The target is a putative gamma-glutamylcyclotransferase from Magnetospirillum.

Target sequence: MNLFFFGTLMDTDVRTIVCGCYLPVRPAILRGWRRPHVAGRHYPMLVARPGGRVDGVVAENVDAESLRRLQIYEGWEYELHPFRLETMQGPLAAHVFVCPPGIAHAEPEWRLDHWRLRHKRVFLPELRRQMTRALTDDGLRSRAAGQKLWPGA

Starting minibinder sequence: MSAEEEIEEILRIMGDYLTPEEYAEVERKLKEAEDPERRKEAFEELVKVLRSGELKIGAYALYALIQQGIKEGKSYEEILRNLLEMVRILLE

Modelled complex:
Amino acid sequence: MNLFFFGTLMDTDVRTIVCGCYLPVRPAILRGWRRPHVAGRHYPMLVARPGGRVDGVVAENVDAESLRRLQIYEGWEYELHPFRLETMQGPLAAHVFVCPPGIAHAEPEWRLDHWRLRHKRVFLPELRRQMTRALTDDGLRSRAAGQKLWPGA
Amino acid sequence: MSAEEEIEEILRIMGDYLTPEEYAEVERKLKEAEDPERRKEAFEELVKVLRSGELKIGAYALYALIQQGIKEGKSYEEILRNLLEMVRILLE
């Protein structure tokens, strides 16, 4: 399965902690969308916008263990849906974790460089703790922690 | 461009990816959506047809665009125009 990342998983440190290994990516564009903040949060969501574009990254042939860990990170409510990406090597089919309907977005557009500057330093140690706990609990189906793992920080 | 012309163009672009049965159902649902009382259900059924077929890639994008248009109170003509733009982006 090919996966497109448009938010915090674009950051190599975040993606490595979540997947438990280095997961290589390359640049990709998702057209017809924009990437505002989830209201009251430090992470983005996709909002449909004809003429819009989201510059992200794609991981190809993602293995089952990485996918399981990515689902734990994204939470139970986030579902994979198929999309078409543009890459330097041409069109590519991939899946994207998208938030449920009814989630409010807020301005401005989310930026990785802003998130790295403002939030990453506090986020990474908490991410390590939460991923370790989630994996030892084997609790994806049984927990209210189906929410995204990072705090609103 | 009229609603009828937009429907024809949407179907022309989608048609290469639809069975004859899917084509007829998509056309029917696009036309049914002109009625405000049937609009939401008609578009939901249209997206179901797409999810089950060759156009499942991009079906979520069309669903999200339609739902946002309905929530924002866009007219039928505005929803069709936005659908046509998205279909061109996805399939052309």

All structures and binding changes here are computed by a model that assesses predicted interfaces; none is measured.

The Tyr60Ala + Ile89Glu variant is predicted to bind about as strongly as the starting binder, which remains the working design. Tyr60, on binder helix 4, lies against the target's Trp33, His81, Phe83 and Val98, while Ile89, on helix 5, meets target Pro50. The variant cannot be placed reliably, so contacts do not explain why losing two bulky side chains changes so little.

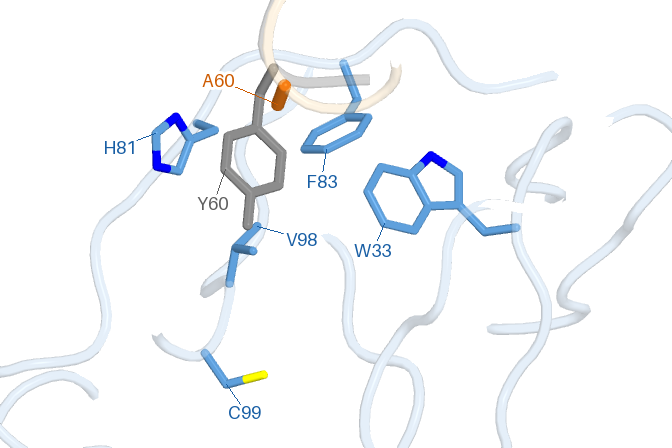
Tyr60Ala near target Trp33, His81, Phe83 and Val98, with the old side chain gray, the new one orange and target residues blue. Throughout, dashed lines are the polar contacts of just the one model drawn; the text goes by what most predictions agree on, which may be fewer bonds.

Per the model, Ile57Gln + Met86Arg probably lowers affinity. Ile57, on helix 4, rests on the target strand carrying Phe83 and Arg84, and Met86, on helix 5, rests on target Gly32. Both become polar, but the pose is uncertain and this pair alone cannot separate their effects.

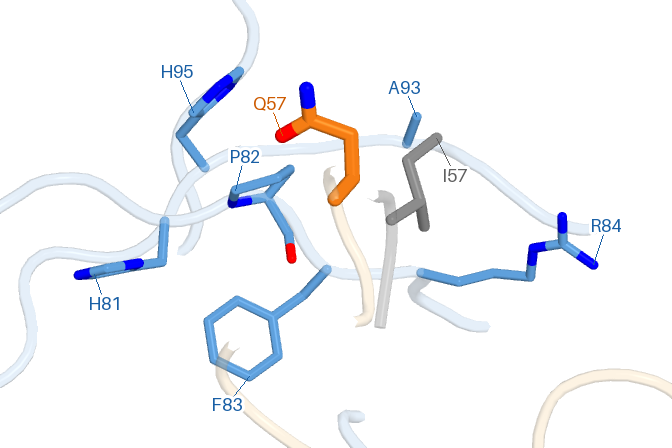
Ile57Gln overlaid on the earlier pose, near target Phe83 and Arg84.

With Met86Arg alone, the binder is expected to be a looser partner, so this substitution could account for the previous loss. No dependable pose emerges, but arginine plausibly suits the spot over target Gly32 poorly, bringing positive charge near the target's Arg31 and Arg49.

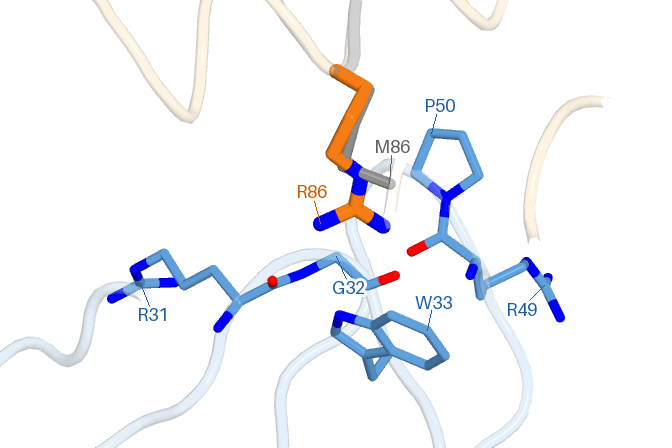
Met86Arg overlaid on the earlier pose, near target Arg31, Gly32 and Arg49.

For Leu65Arg + Gln68Arg, the computed result is a loss in binding relative to the working design. On helix 4, Leu65 covers the target loop's Ala48 and Pro50, and Gln68 grazes target Val47 and Ala48. The new placement is unclear, though two long, charged side chains seem a poor match for these nonpolar residues.

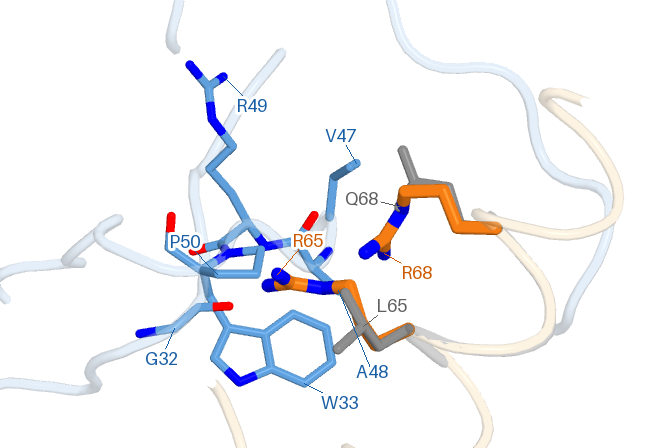
Leu65Arg + Gln68Arg overlaid on the earlier pose, near target Val47, Ala48 and Pro50.

Ala64Glu + Glu85Asp is harmful to predicted binding. Ala64, on helix 4, sits against target Trp33, and Glu85, on helix 5, against target Pro50. Pressing a larger, charged group onto the tryptophan may be costly, but the geometry is unresolved and the shortening at position 85 could contribute.

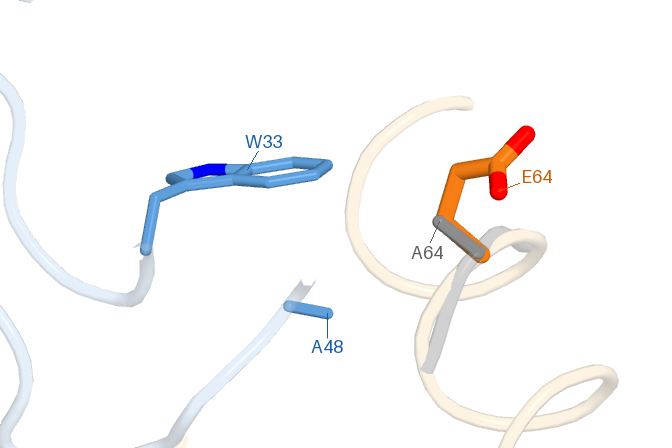
Ala64Glu overlaid on the earlier pose, near target Trp33 and Ala48.

Checked in silico, Ile89Asp looks like an upgrade, and it enters the working design. Isoleucine leaned on target Pro50, whereas aspartate hydrogen-bonds to the backbone of target Gly51. Loops often leave backbone groups exposed, and a short carboxylate seems well placed to meet one here.

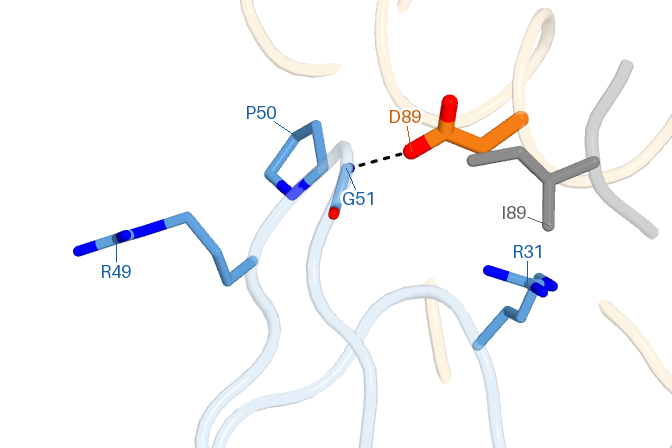
Ile89Asp beside target Pro50 and Gly51.

In the Glu85Tyr variant, modelled binding is about as strong as in the working design, so glutamate stays. Both side chains lie against target Pro50. Aromatic rings often stack well on proline, but this one apparently adds little.

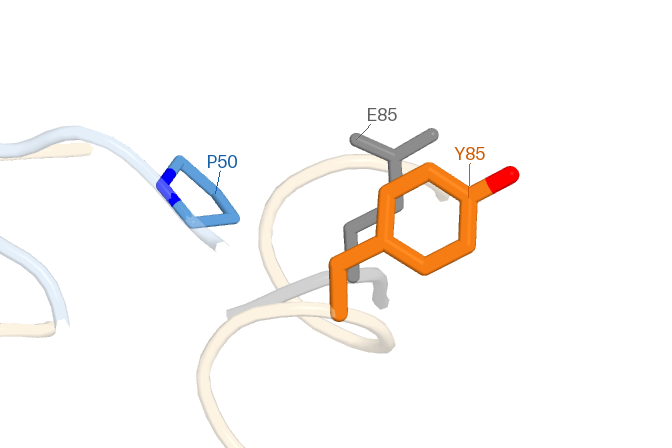
Glu85Tyr beside target Pro50.

According to the model, Tyr60Phe + Asn82Phe probably lowers affinity sharply. Binder position 60 keeps its ring but loses its hydroxyl, while Asn82, which only brushes target Pro50 from helix 5, becomes bulky. No trustworthy pose results. Since the earlier variant with Ala60 held level, the missing hydroxyl cannot simply be blamed; crowding at position 82 is another possibility.

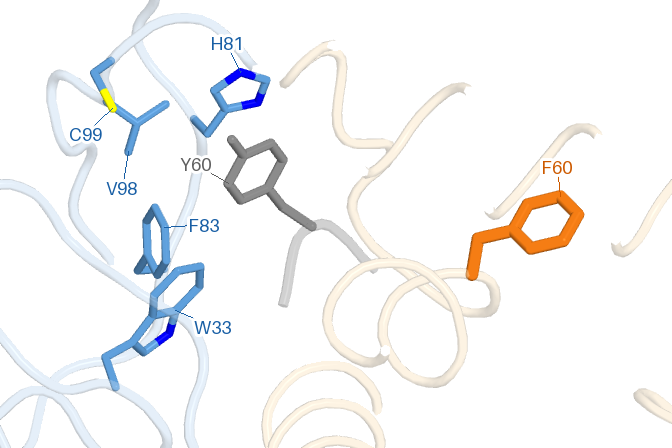
Tyr60Phe overlaid on the earlier pose, near target Trp33, His81, Phe83 and Val98.

If Gln68Trp is introduced, the target is predicted to find the binder a much looser partner. In the working design, Gln68 now hydrogen-bonds to the backbone of target Ala48. Tryptophan's placement is uncertain, but its rigid bulk probably cannot reproduce that bond, and arginine here was also part of a loss.

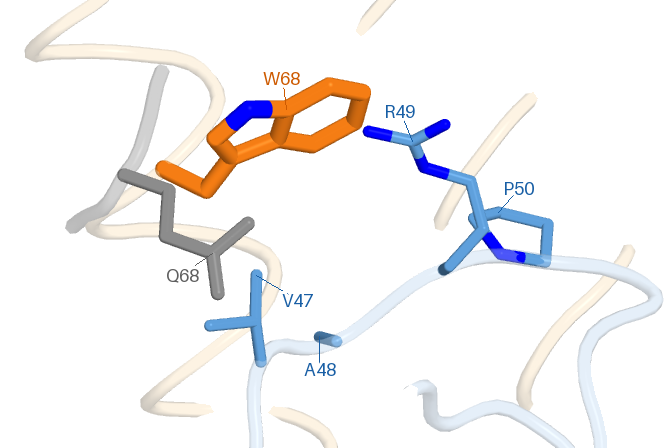
Gln68Trp beside target Val47, Ala48, Arg49 and Pro50.

For Gly58Asp + Glu85Ala, the result is a predicted gain in binding, and both substitutions are carried forward. Gly58, on helix 4, had no lasting contact, whereas aspartate forms a salt bridge with target Arg84. Ala85 still reaches target Pro50. The charge pair is an appealing explanation, although neither change is tested alone.

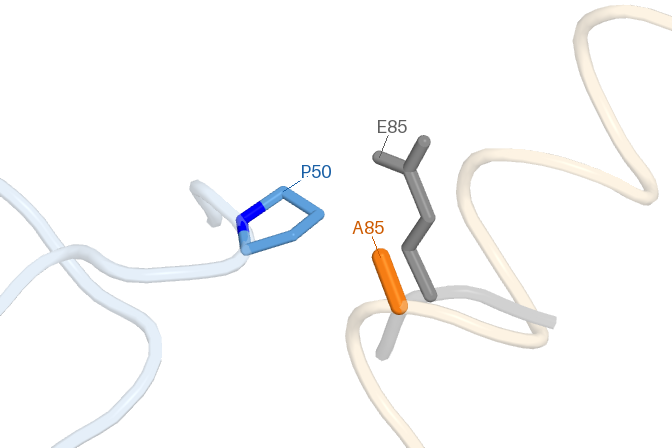
Glu85Ala beside target Pro50.

Ala85Phe + Met86Val is very harmful to computed binding. Ala85 touches target Pro50, and Met86 now spreads across target Gly32, Ala48 and Pro50. The variant's pose is unsettled. Because tyrosine was tolerated at position 85, suspicion falls on the short, branched valine, which may lack methionine's reach, but the pair does not prove this.

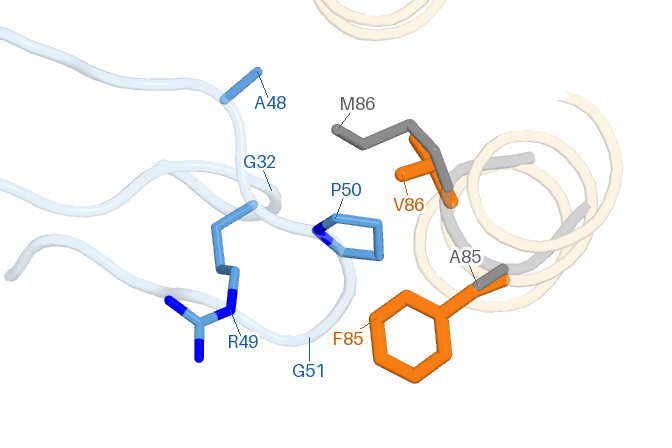
Ala85Phe + Met86Val overlaid on the earlier pose, near target Gly32, Ala48 and Pro50.

Val47Gly looks like an upgrade in the calculations and joins the working design. This binder position, on helix 3, has no persistent target contact with either residue. Elsewhere, Asp58 gains contact with target Phe83, Met86 with target Arg49 and Leu90 with target Arg31, while Ile57 loses its packing against target Pro82, Phe83 and Arg84. The effect appears indirect, perhaps a shift in how the helices settle.

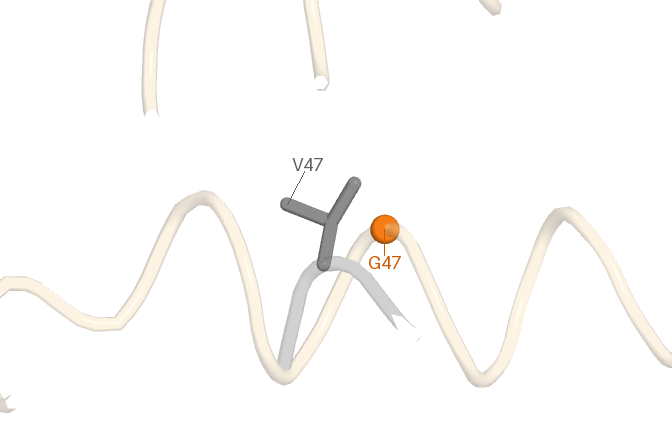
Binder Val47Gly, with the old binder overlaid on the new pose and no target residue close enough to draw.

In the Ala64Ser variant, predicted binding is weaker than in the working design. Serine still meets target Trp33, while Ile57 regains target Arg84 and Asp58 leaves target Phe83. A hydroxyl probably suits the tryptophan surface less well than alanine's plain methyl group.

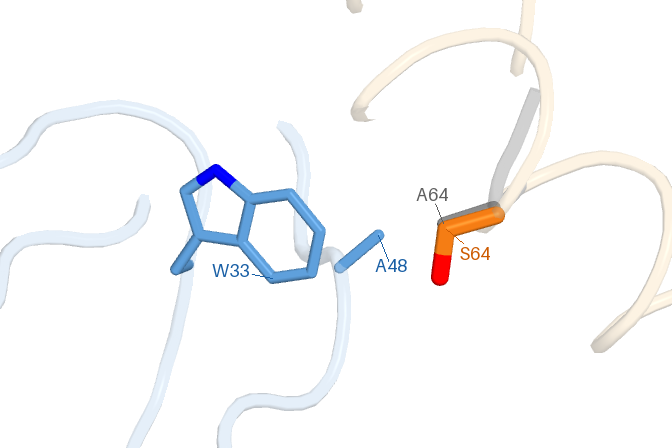
Ala64Ser beside target Trp33 and Ala48.

Per the model, Ala64Met + Leu65Ile probably lowers affinity greatly. Position 64 still touches target Trp33, and position 65 still touches target Ala48 and Pro50, so the contacts do not explain the drop. Shape may matter, since methionine is much larger than alanine and isoleucine branches closer to the backbone than leucine.

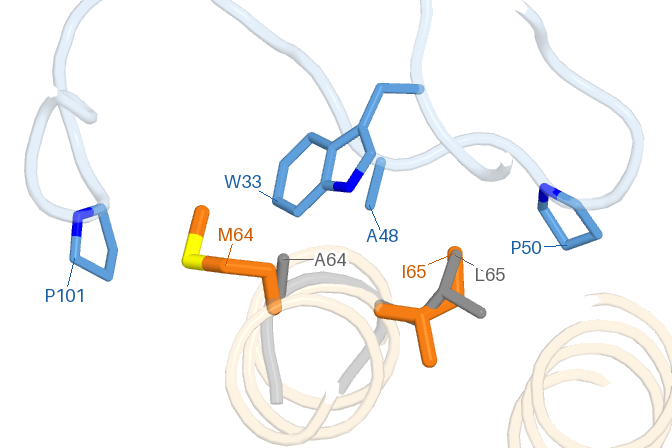
Ala64Met + Leu65Ile near target Trp33, Ala48 and Pro50.

With Ile57Pro + Gln67Met, the binder is expected to be a tighter partner, and this becomes the working design. Ile57 had come to only skim target Arg84, whereas proline nestles against both Phe83 and Arg84. Position 67, also on helix 4, makes no stable contact before or after. Lys56 gains target Pro82, and Asp58 trades its contact with target Phe83 for a renewed salt bridge to Arg84. Better seating of this end of the helix may explain the gain.

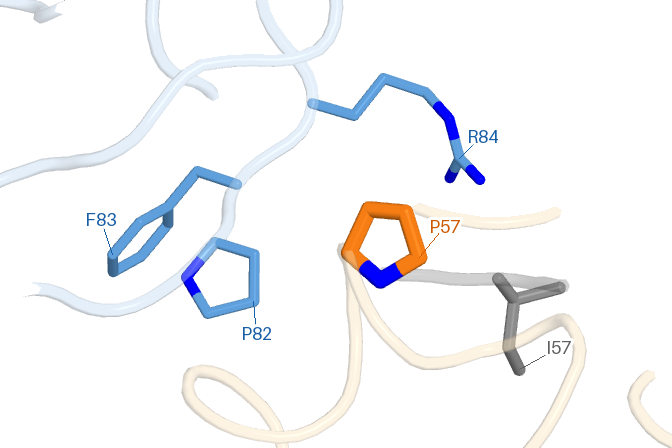
Ile57Pro near target Pro82, Phe83 and Arg84, with the old binder overlaid on the new pose.

For Pro57Gln + Lys71Leu, the computed result is a gain in binding, and both are kept. Gln57 retains target Phe83 but not Arg84, and Lys56 loses target Pro82. Farther along helix 4, Lys71 hardly reached target Gly102, whereas leucine lies against target Pro101, now joined by Met67. This nonpolar cluster plausibly helps, though its share cannot be separated from that of Gln57.

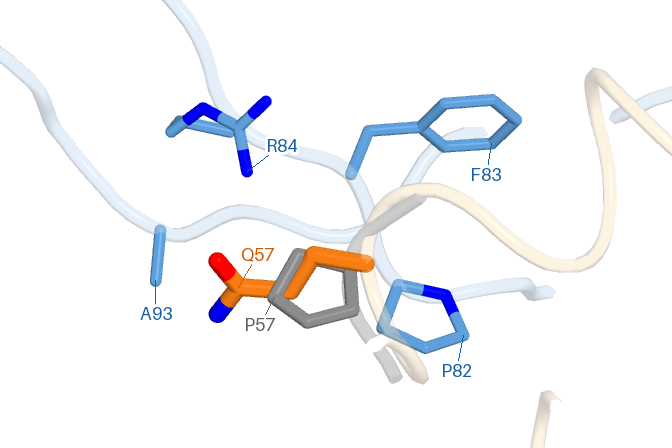
Pro57Gln beside target Pro82, Phe83 and Arg84.

This last variant is the best overall, with a confidently modelled interface and predicted binding far better than the start's. It carries Val47Gly + Ile57Gln + Gly58Asp + Gln67Met + Lys71Leu + Glu85Ala + Ile89Asp.

Final sequence: MSAEEEIEEILRIMGDYLTPEEYAEVERKLKEAEDPERRKEAFEELGKVLRSGELKQDAYALYALIMQGILEGKSYEEILRNLLAMVRDLLE

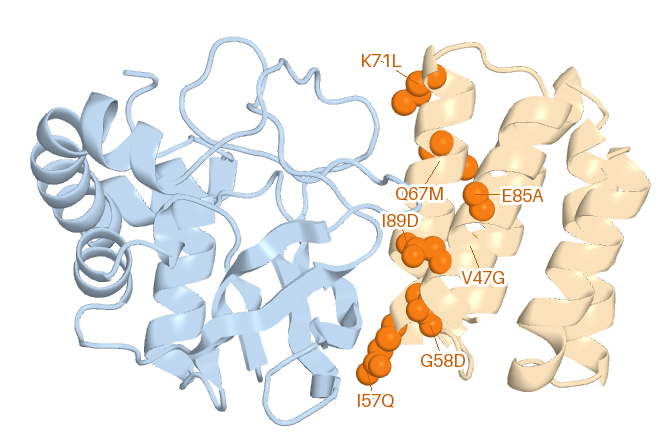
The final complex, with the target pale blue, the binder pale orange and side chains that differ from the start as orange spheres.

The predictions favor a largely nonpolar face on binder helices 4 and 5, with a few well-placed polar groups. Target Trp33 is covered by Ala61, Ala64 and Tyr60, and position 64 fares best small and nonpolar. Tyr60 also spans target His81, Phe83 and Val98 and hydrogen-bonds to the backbone of Cys99, although its necessity is unproven. Leu65 and a long, uncharged Met86 cover the target loop around Ala48 and Pro50, while Tyr63, Met67 and Leu71 gather on target Pro101. Positions 57 and 85 accept more varied side chains.

The favored polar partners are Asp89 for the backbone of target Gly51 and Asp58 for target Arg84, with which Leu90 also forms a backbone hydrogen bond. The predictions argue against arginine at binder position 86, serine at 64 and tryptophan at 68. Less certainly, because these changes came in pairs, they also discourage bulk or charge at 64, replacing Leu65, shortening Met86 and enlarging Asn82.